Tuning a minibinder against an archaeal sulfatase-modifying factor enzyme-like domain-containing protein

Target sequence, possibly a single domain of this protein: MPKLTPRFADQFDGIYILCEPGTFTGKGDSENKKEIAEPFFLGEKPVTQVFWQSIMQSNPSKFQQGFESALRPVESISWHDAQMFCEQLNLRGDTHHFGLDGHWRLPTLDEWVYAALSGNETTWHFGDIEKDLDNYGWHAGNSGAQTKQVGMKKPNDWGFFDMHGLVGEWCENQVKESEKCPVKGGSWFTESESTKPFATRWLHSDKKSDGVGLRLVWSPV

Starting minibinder, 65 residues: MSARARRLRRRLRLAEALARHAEANHGYRVERRRLPVPRPFSVRVRDDGTVVITVGRQRWTLRRR

In silico complex, binder last:
Amino acid sequence: MPKLTPRFADQFDGIYILCEPGTFTGKGDSENKKEIAEPFFLGEKPVTQVFWQSIMQSNPSKFQQGFESALRPVESISWHDAQMFCEQLNLRGDTHHFGLDGHWRLPTLDEWVYAALSGNETTWHFGDIEKDLDNYGWHAGNSGAQTKQVGMKKPNDWGFFDMHGLVGEWCENQVKESEKCPVKGGSWFTESESTKPFATRWLHSDKKSDGVGLRLVWSPV
Amino acid sequence: MSARARRLRRRLRLAEALARHAEANHGYRVERRRLPVPRPFSVRVRDDGTVVITVGRQRWTLRRR
Repeated sequence: MPKLTPRFADQFDGIYILCEPGTFTGKGDSENKKEIAEPFFLGEKPVTQVFWQSIMQSNPSKFQQGFESALRPVESISWHDAQMFCEQLNLRGDTHHFGLDGHWRLPTLDEWVYAALSGNETTWHFGDIEKDLDNYGWHAGNSGAQTKQVGMKKPNDWGFFDMHGLVGEWCENQVKESEKCPVKGGSWFTESESTKPFATRWLHSDKKSDGVGLRLVWSPV
Repeated sequence: MSARARRLRRRLRLAEALARHAEANHGYRVERRRLPVPRPFSVRVRDDGTVVITVGRQRWTLRRR
């Protein structure tokens, strides 16, 4: 009998799902397995405009049409803005879950890829067939040149939505002295190649693209 | 506090955040009313563009002008 993976809700009913330690690799790369040594909780969905605004008291996003835009991903944020959002969450004290103290942060590149593959060793979690991307992501071919409400496509095997397209997602930067920071997942305006789990775009830390937002990690300290 | 009570509190907070977002970004006018009977969480958009949010004993009616 399958059990629901441990998860918790933030103050605004956003869901975070446990990713346990393990290994991952891409298609045909079994000799180069990478390791996730520590557990972490990853946001089920990108951060929404309403969540961002509730914390930061502003909404920088380009795509704000109608009431429903509150549930579109936040975008047009710099890497520094994303870090500041995490800092504000940590200051607000919603950092204790499962009897543990922890903190909010961006995912590392490896954590992001691990979750996006969701235990699969194929090109995408759903296999190798590009056409199937339409079931899981918003990209140049199907987005109508805009963002959409988070969570409208199918989730992957671990329950994560929108890791392929919609908005690229800032990750922690581990490159010494680089002013460029990593972005994962492709976006509403990119082609399928950019949505592959191992594809990484490097943007200046100050860049505010209408195709780039964030997804959160909470991890124990 | 019970799991049900914690979920209600989170949903009340989300509903208020949605109302404030609409007010700040889209020019909605927000009416807040207490209901005599608790209602499940609901967000409904009427044909005239009015948005009604209910959860617990609270209702937000959002009107665009």

The site on the target has three parts. In the first, A9, Q11, F12 and D13 meet the binder's helix, whose R10 and R11 form salt bridges with D13. In the second, target V50 and Q53 lie against a later stretch of that helix. The third runs from target Q64 to L71 and includes F67, which is contacted by both the helix and the strands of the binder. All structures and outcomes here are computed, and none has been checked by experiment. Each round mutates the running best, initially the starting design.

1. The mutations R10→K and A24→L, both in the binder's helix, are together strongly disfavored by the calculation. Beforehand, R10 rests against target A9, Q11 and D13, while A24 only grazes target Q53. The variant cannot be placed reliably on the target. Lysine keeps the charge but lacks arginine's broad guanidinium group, and leucine adds bulk, so either change could be responsible.

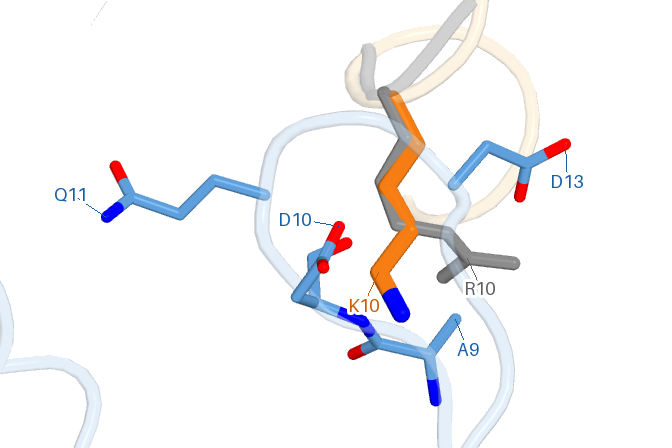
R10→K laid onto the earlier pose, with the old side chain in gray, the new one in orange, and target A9, D10, Q11 and D13 in blue. Each close-up shows one of several predicted models, with close polar atoms joined by dashes; some don't hold up in repeat predictions, and the text doesn't count them.

2. R64→P, in the binder's fourth strand, is predicted to be highly deleterious. R64 has no lasting contact with the target, so the contacts do not explain why the modelled complex becomes uncertain. Proline lacks a backbone NH and may distort the strand.

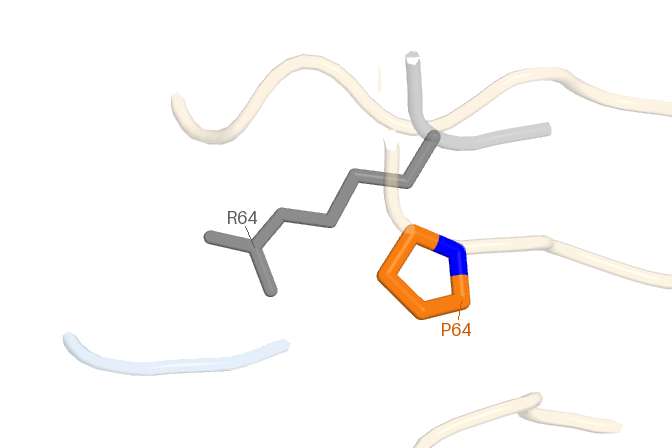
R64→P, with no target residue near enough to be drawn.

3. With H26→Q in the loop after the helix and V51→I in the third strand, the design is much less likely to bind, by the model. H26 originally hydrogen bonds to target S69 and the backbone of Q64 and G66, and V51 touches target F67. No dependable complex emerges, and this round alone cannot separate the two effects.

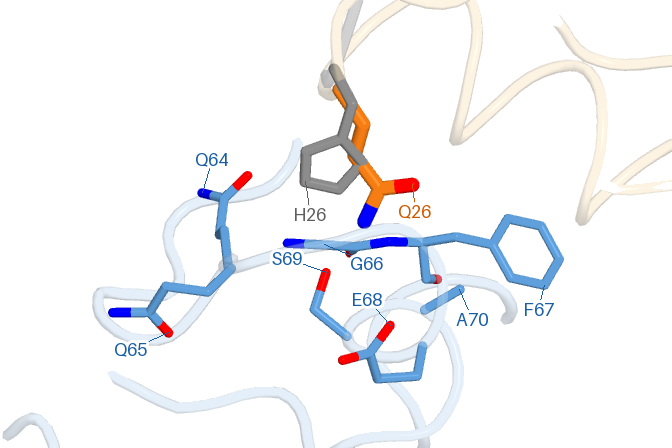
H26→Q laid onto the earlier pose, beside target Q64 through A70.

4. R13→V, in the helix, is computed to be unfavorable. Arginine lies against target Q11 and F12 and hydrogen bonds to the Q11 backbone, whereas valine keeps only the F12 contact. Further along, binder H21 gains contact with target Q49 and loses its bond to N59. The likely cost is the backbone hydrogen bond, which a hydrocarbon side chain cannot make.

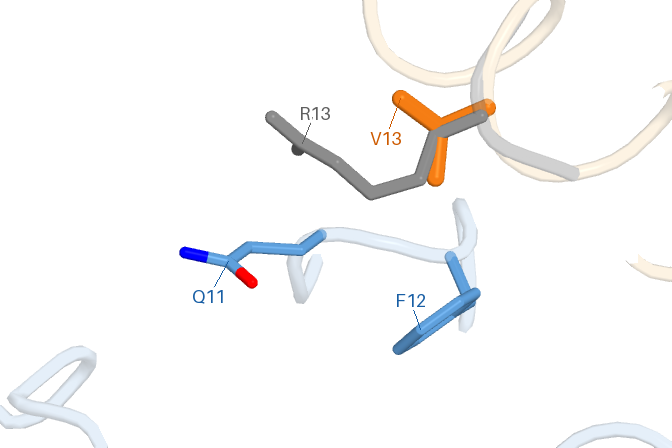
R13→V next to target Q11 and F12.

5. R13→L is strongly disfavored by the calculation. Leucine might seem a good partner for target F12, yet the model settles on no clear arrangement. Like valine, it cannot bond to the target's Q11 backbone, which suggests that this position needs a polar donor. Why leucine fares worse than valine is not evident from the contacts.

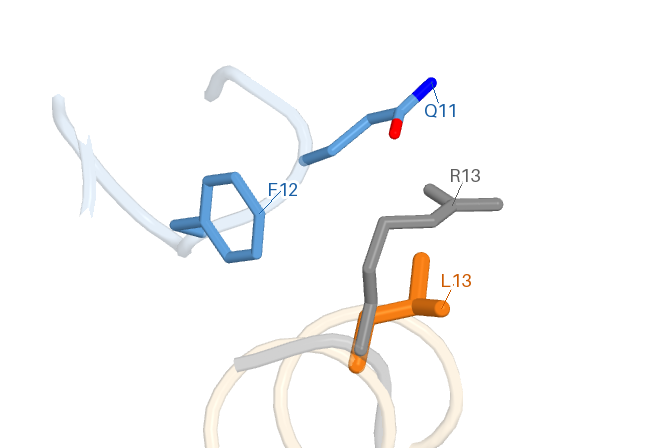
R13→L next to target Q11 and F12.

6. H21→V, in the helix, is predicted to be beneficial. Histidine contacts target V50, Q53 and A70 and hydrogen bonds to Q53 and N59. Valine gives up those bonds and simply sits against V50 and Q53. Burying a polar group means stripping away its water, and histidine's bonds may not repay that cost. The V21 design becomes the running best.

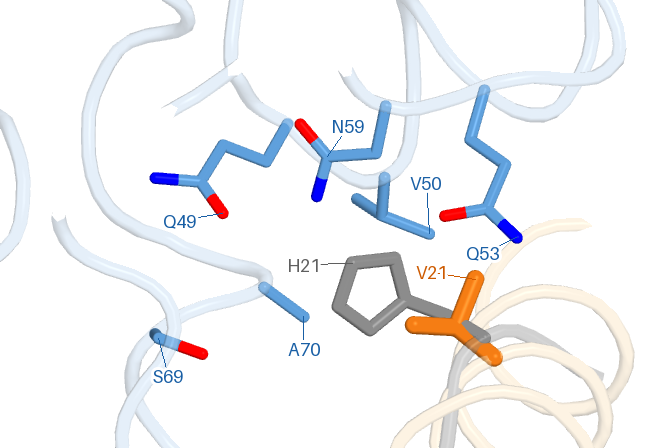
H21→V among target Q49, V50, Q53, N59, S69 and A70.

7. V51→M is computed to be very unfavorable. Valine reaches from the third strand to target F67, and with methionine the binder has no well-defined position. A longer, more flexible chain may crowd the aromatic ring or support the strand less well.

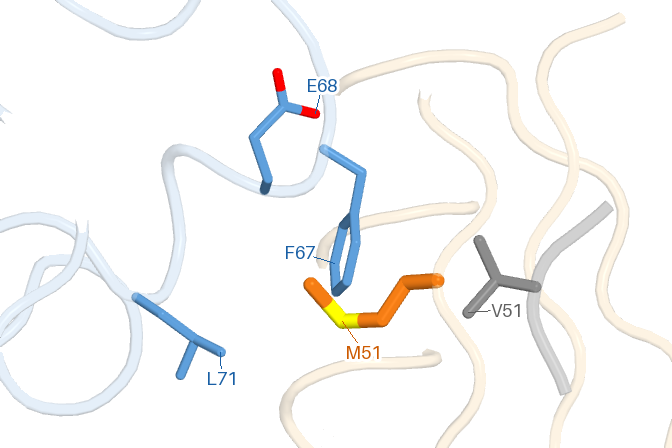
V51→M near target F67, E68 and L71.

8. A22→N, in the helix, makes the design far less likely to bind, by the model. The alanine methyl lies directly against target F67, and the variant gives no trustworthy complex. Asparagine is both larger and polar, probably a poor match for a close nonpolar contact.

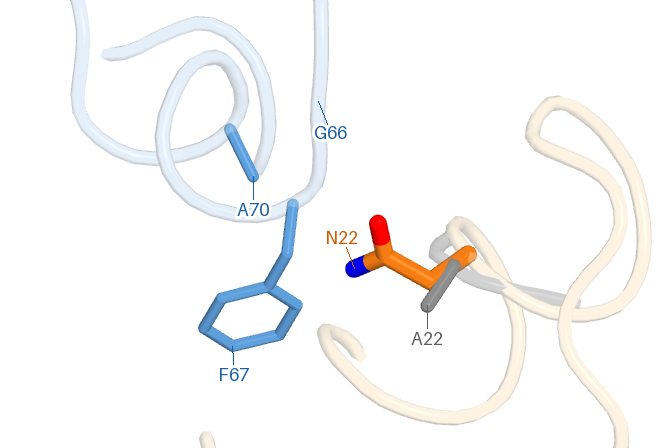
A22→N laid onto the earlier pose, near target G66, F67 and A70.

9. I53→E, in the third strand, is predicted to be severely deleterious. In the running best, I53 is another of the side chains around target F67. With glutamate the placement becomes uncertain, plausibly because a charge is costly to bury in this hydrophobic cluster.

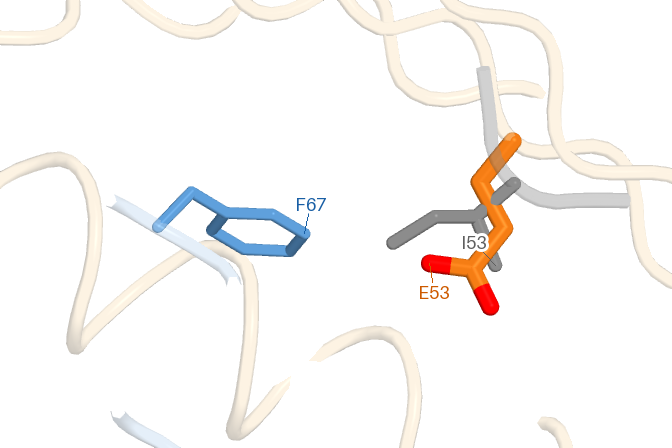
I53→E beside target F67.

10. The calculation strongly disfavors A17→K, in the helix. Alanine fits against target F12, while the lysine variant has no reliable docked structure. There may be too little room here for a long, charged side chain.

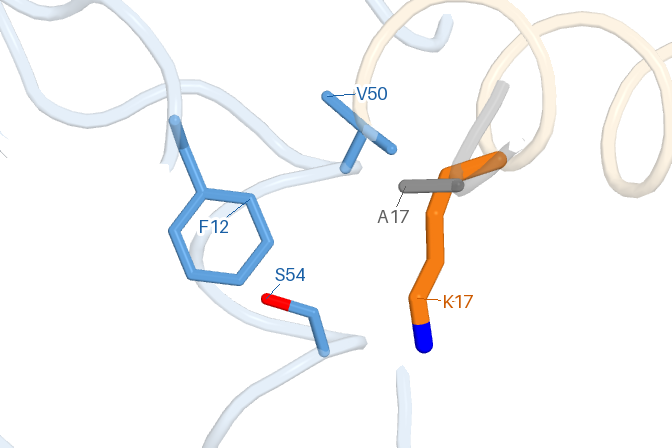
A17→K near target F12, V50 and S54.

11. N25→T, at the end of the helix, is computed to be unfavorable. Asparagine hydrogen bonds to target Q53, but threonine merely brushes Q53 and Q64. Its hydroxyl sits closer to the backbone than the amide does and probably falls short. Polarity alone seems insufficient without the reach.

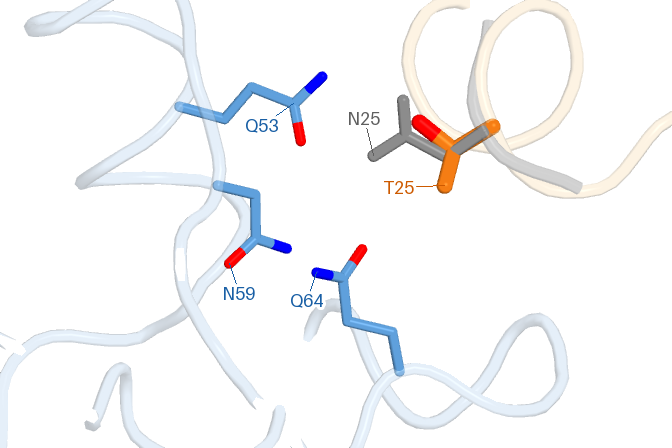
N25→T near target Q53, N59 and Q64.

12. S2→T, near the binder's amino terminus, is predicted to be neutral. Neither residue makes a persistent contact with the target, consistent with a conservative change outside the interface. The running best keeps S2.

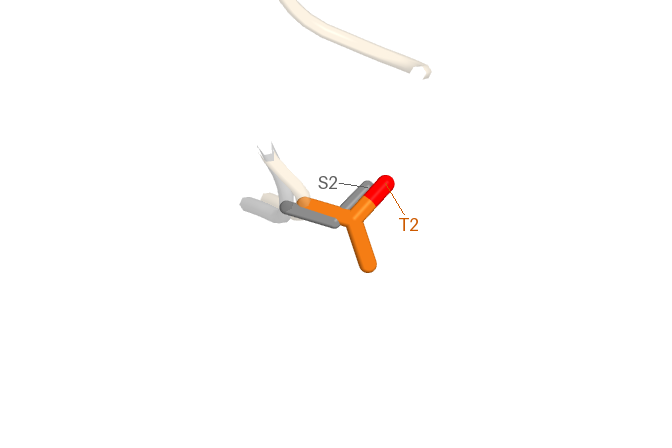
S2→T, with no target residue near enough to be drawn.

13. H26→Q, now made alone on the V21 design, is favored by the calculation. Glutamine retains the hydrogen bonds to target S69 and the G66 backbone, but drops histidine's bond to the Q64 backbone and its packing against Q64 and G66. These losses do not explain a gain, though a flexible amide may make the remaining bonds with less strain. Q26 joins V21 in the running best.

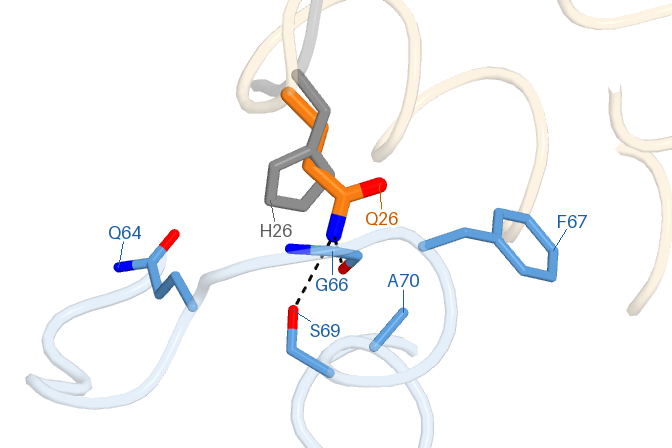
H26→Q among target Q64, G66, F67, S69 and A70.

14. V51→I, on its own, is predicted to be highly deleterious. Isoleucine is just one carbon larger than the valine that touches target F67, yet the model no longer finds a convincing complex. Both residues are β-branched and suit strands, so this result and the methionine one point to a size limit. V51→I is also the probable cause of the outcome in round 3, although that design still carries H21.

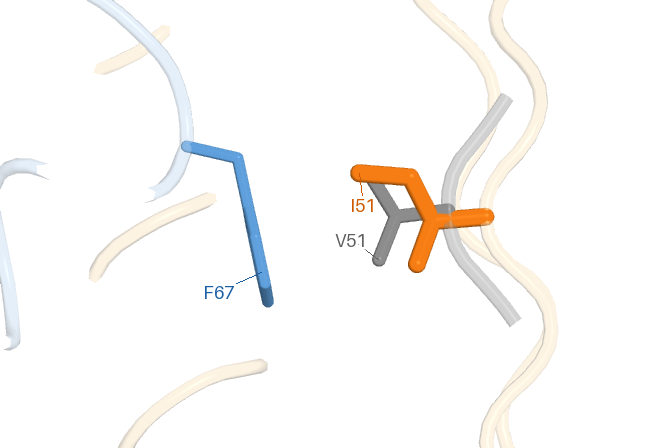
V51→I beside target F67.

15. R13→N in the helix and V45→H in the second strand are together computed to be favorable. Asparagine preserves the hydrogen bond to the target's Q11 backbone and the contact with F12, in keeping with the inference from rounds 4 and 5. H45 adds a hydrogen bond to target E68, where valine has no stable contact, and binder Y28 ceases to touch target F67. Neither mutation is tested alone, so the credit cannot be divided. Both enter the running best.

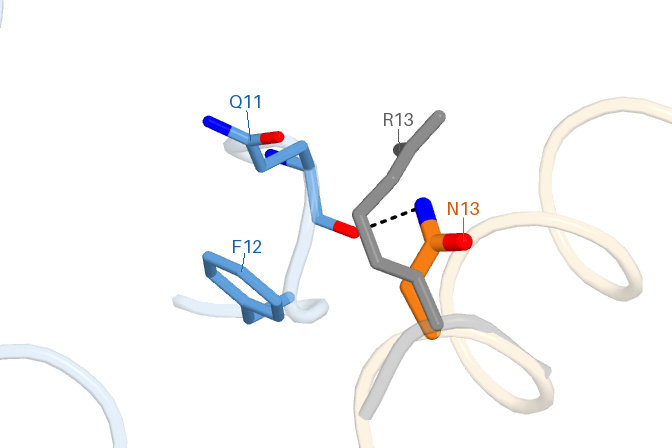
R13→N next to target Q11 and F12.

16. V21→Y is predicted to be neutral. Valine at this stage touches target V50, Q53 and A70. Tyrosine keeps these contacts, extends to Q49 and S69, and hydrogen bonds to Q49, N59 and S69. Binder Q26 trades its bond to target S69 for one to the Q64 backbone and contact with G66. Binder Y28 regains target F67, but I53 leaves it, and binder L18 leaves target L71. The gains and losses appear to cancel, and V21 stays.

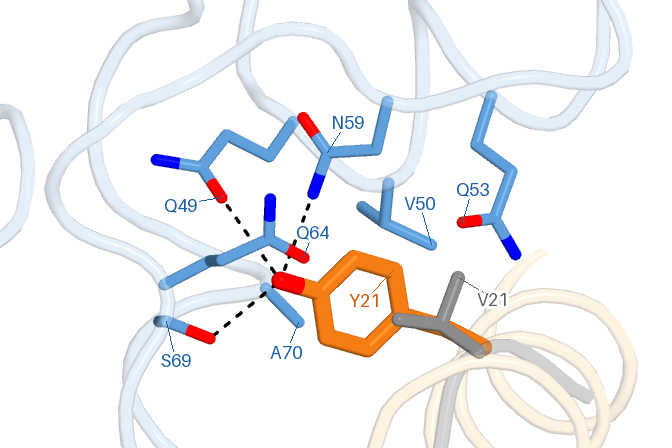
V21→Y among target Q49, V50, Q53, N59, Q64, S69 and A70.

The best design overall carries R13→N, H21→V, H26→Q and V45→H. The model places it confidently and finds it far more likely to bind than the starting design.

Final sequence: MSARARRLRRRLNLAEALARVAEANQGYRVERRRLPVPRPFSVRHRDDGTVVITVGRQRWTLRRR

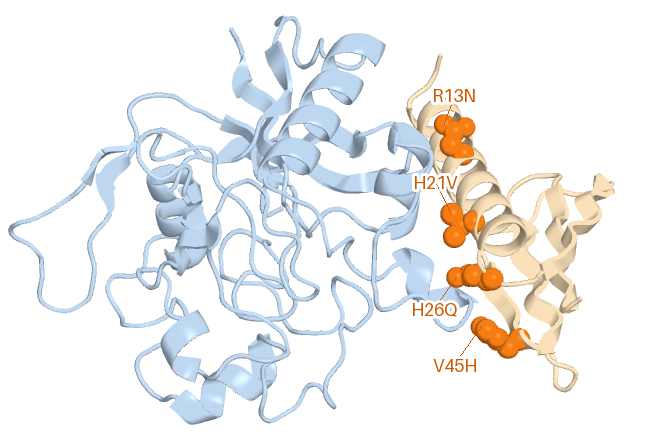
The final complex, with the target in pale blue, the binder in pale orange, and side chains that differ from the start as orange spheres.

The predictions favor a binder that fits closely around target F67, chiefly through nonpolar L18, A22, V43, V51, I53 and L62. They disfavor enlarging V51, even slightly, and putting a larger polar residue at 22 or a charge at 53. Near target F12, they prefer a small residue at binder position 17 to a long charged one, and a donor to the target's Q11 backbone at position 13 to valine or leucine. Binder R10 and R11 supply the positive partners for target D13.

Against target V50 and Q53, compact valine at binder position 21 is predicted to serve better than histidine and about as well as tyrosine, so extra hydrogen bonds are no guarantee of improvement. The favored polar contacts come from amides: N25 to target Q53, and Q26 to target S69 and, in the final complex, the backbone of G66 and F67. H45 adds a bond to target E68, though its separate worth is untested. Away from the contacts, the predictions advise against proline at position 64 of the last strand.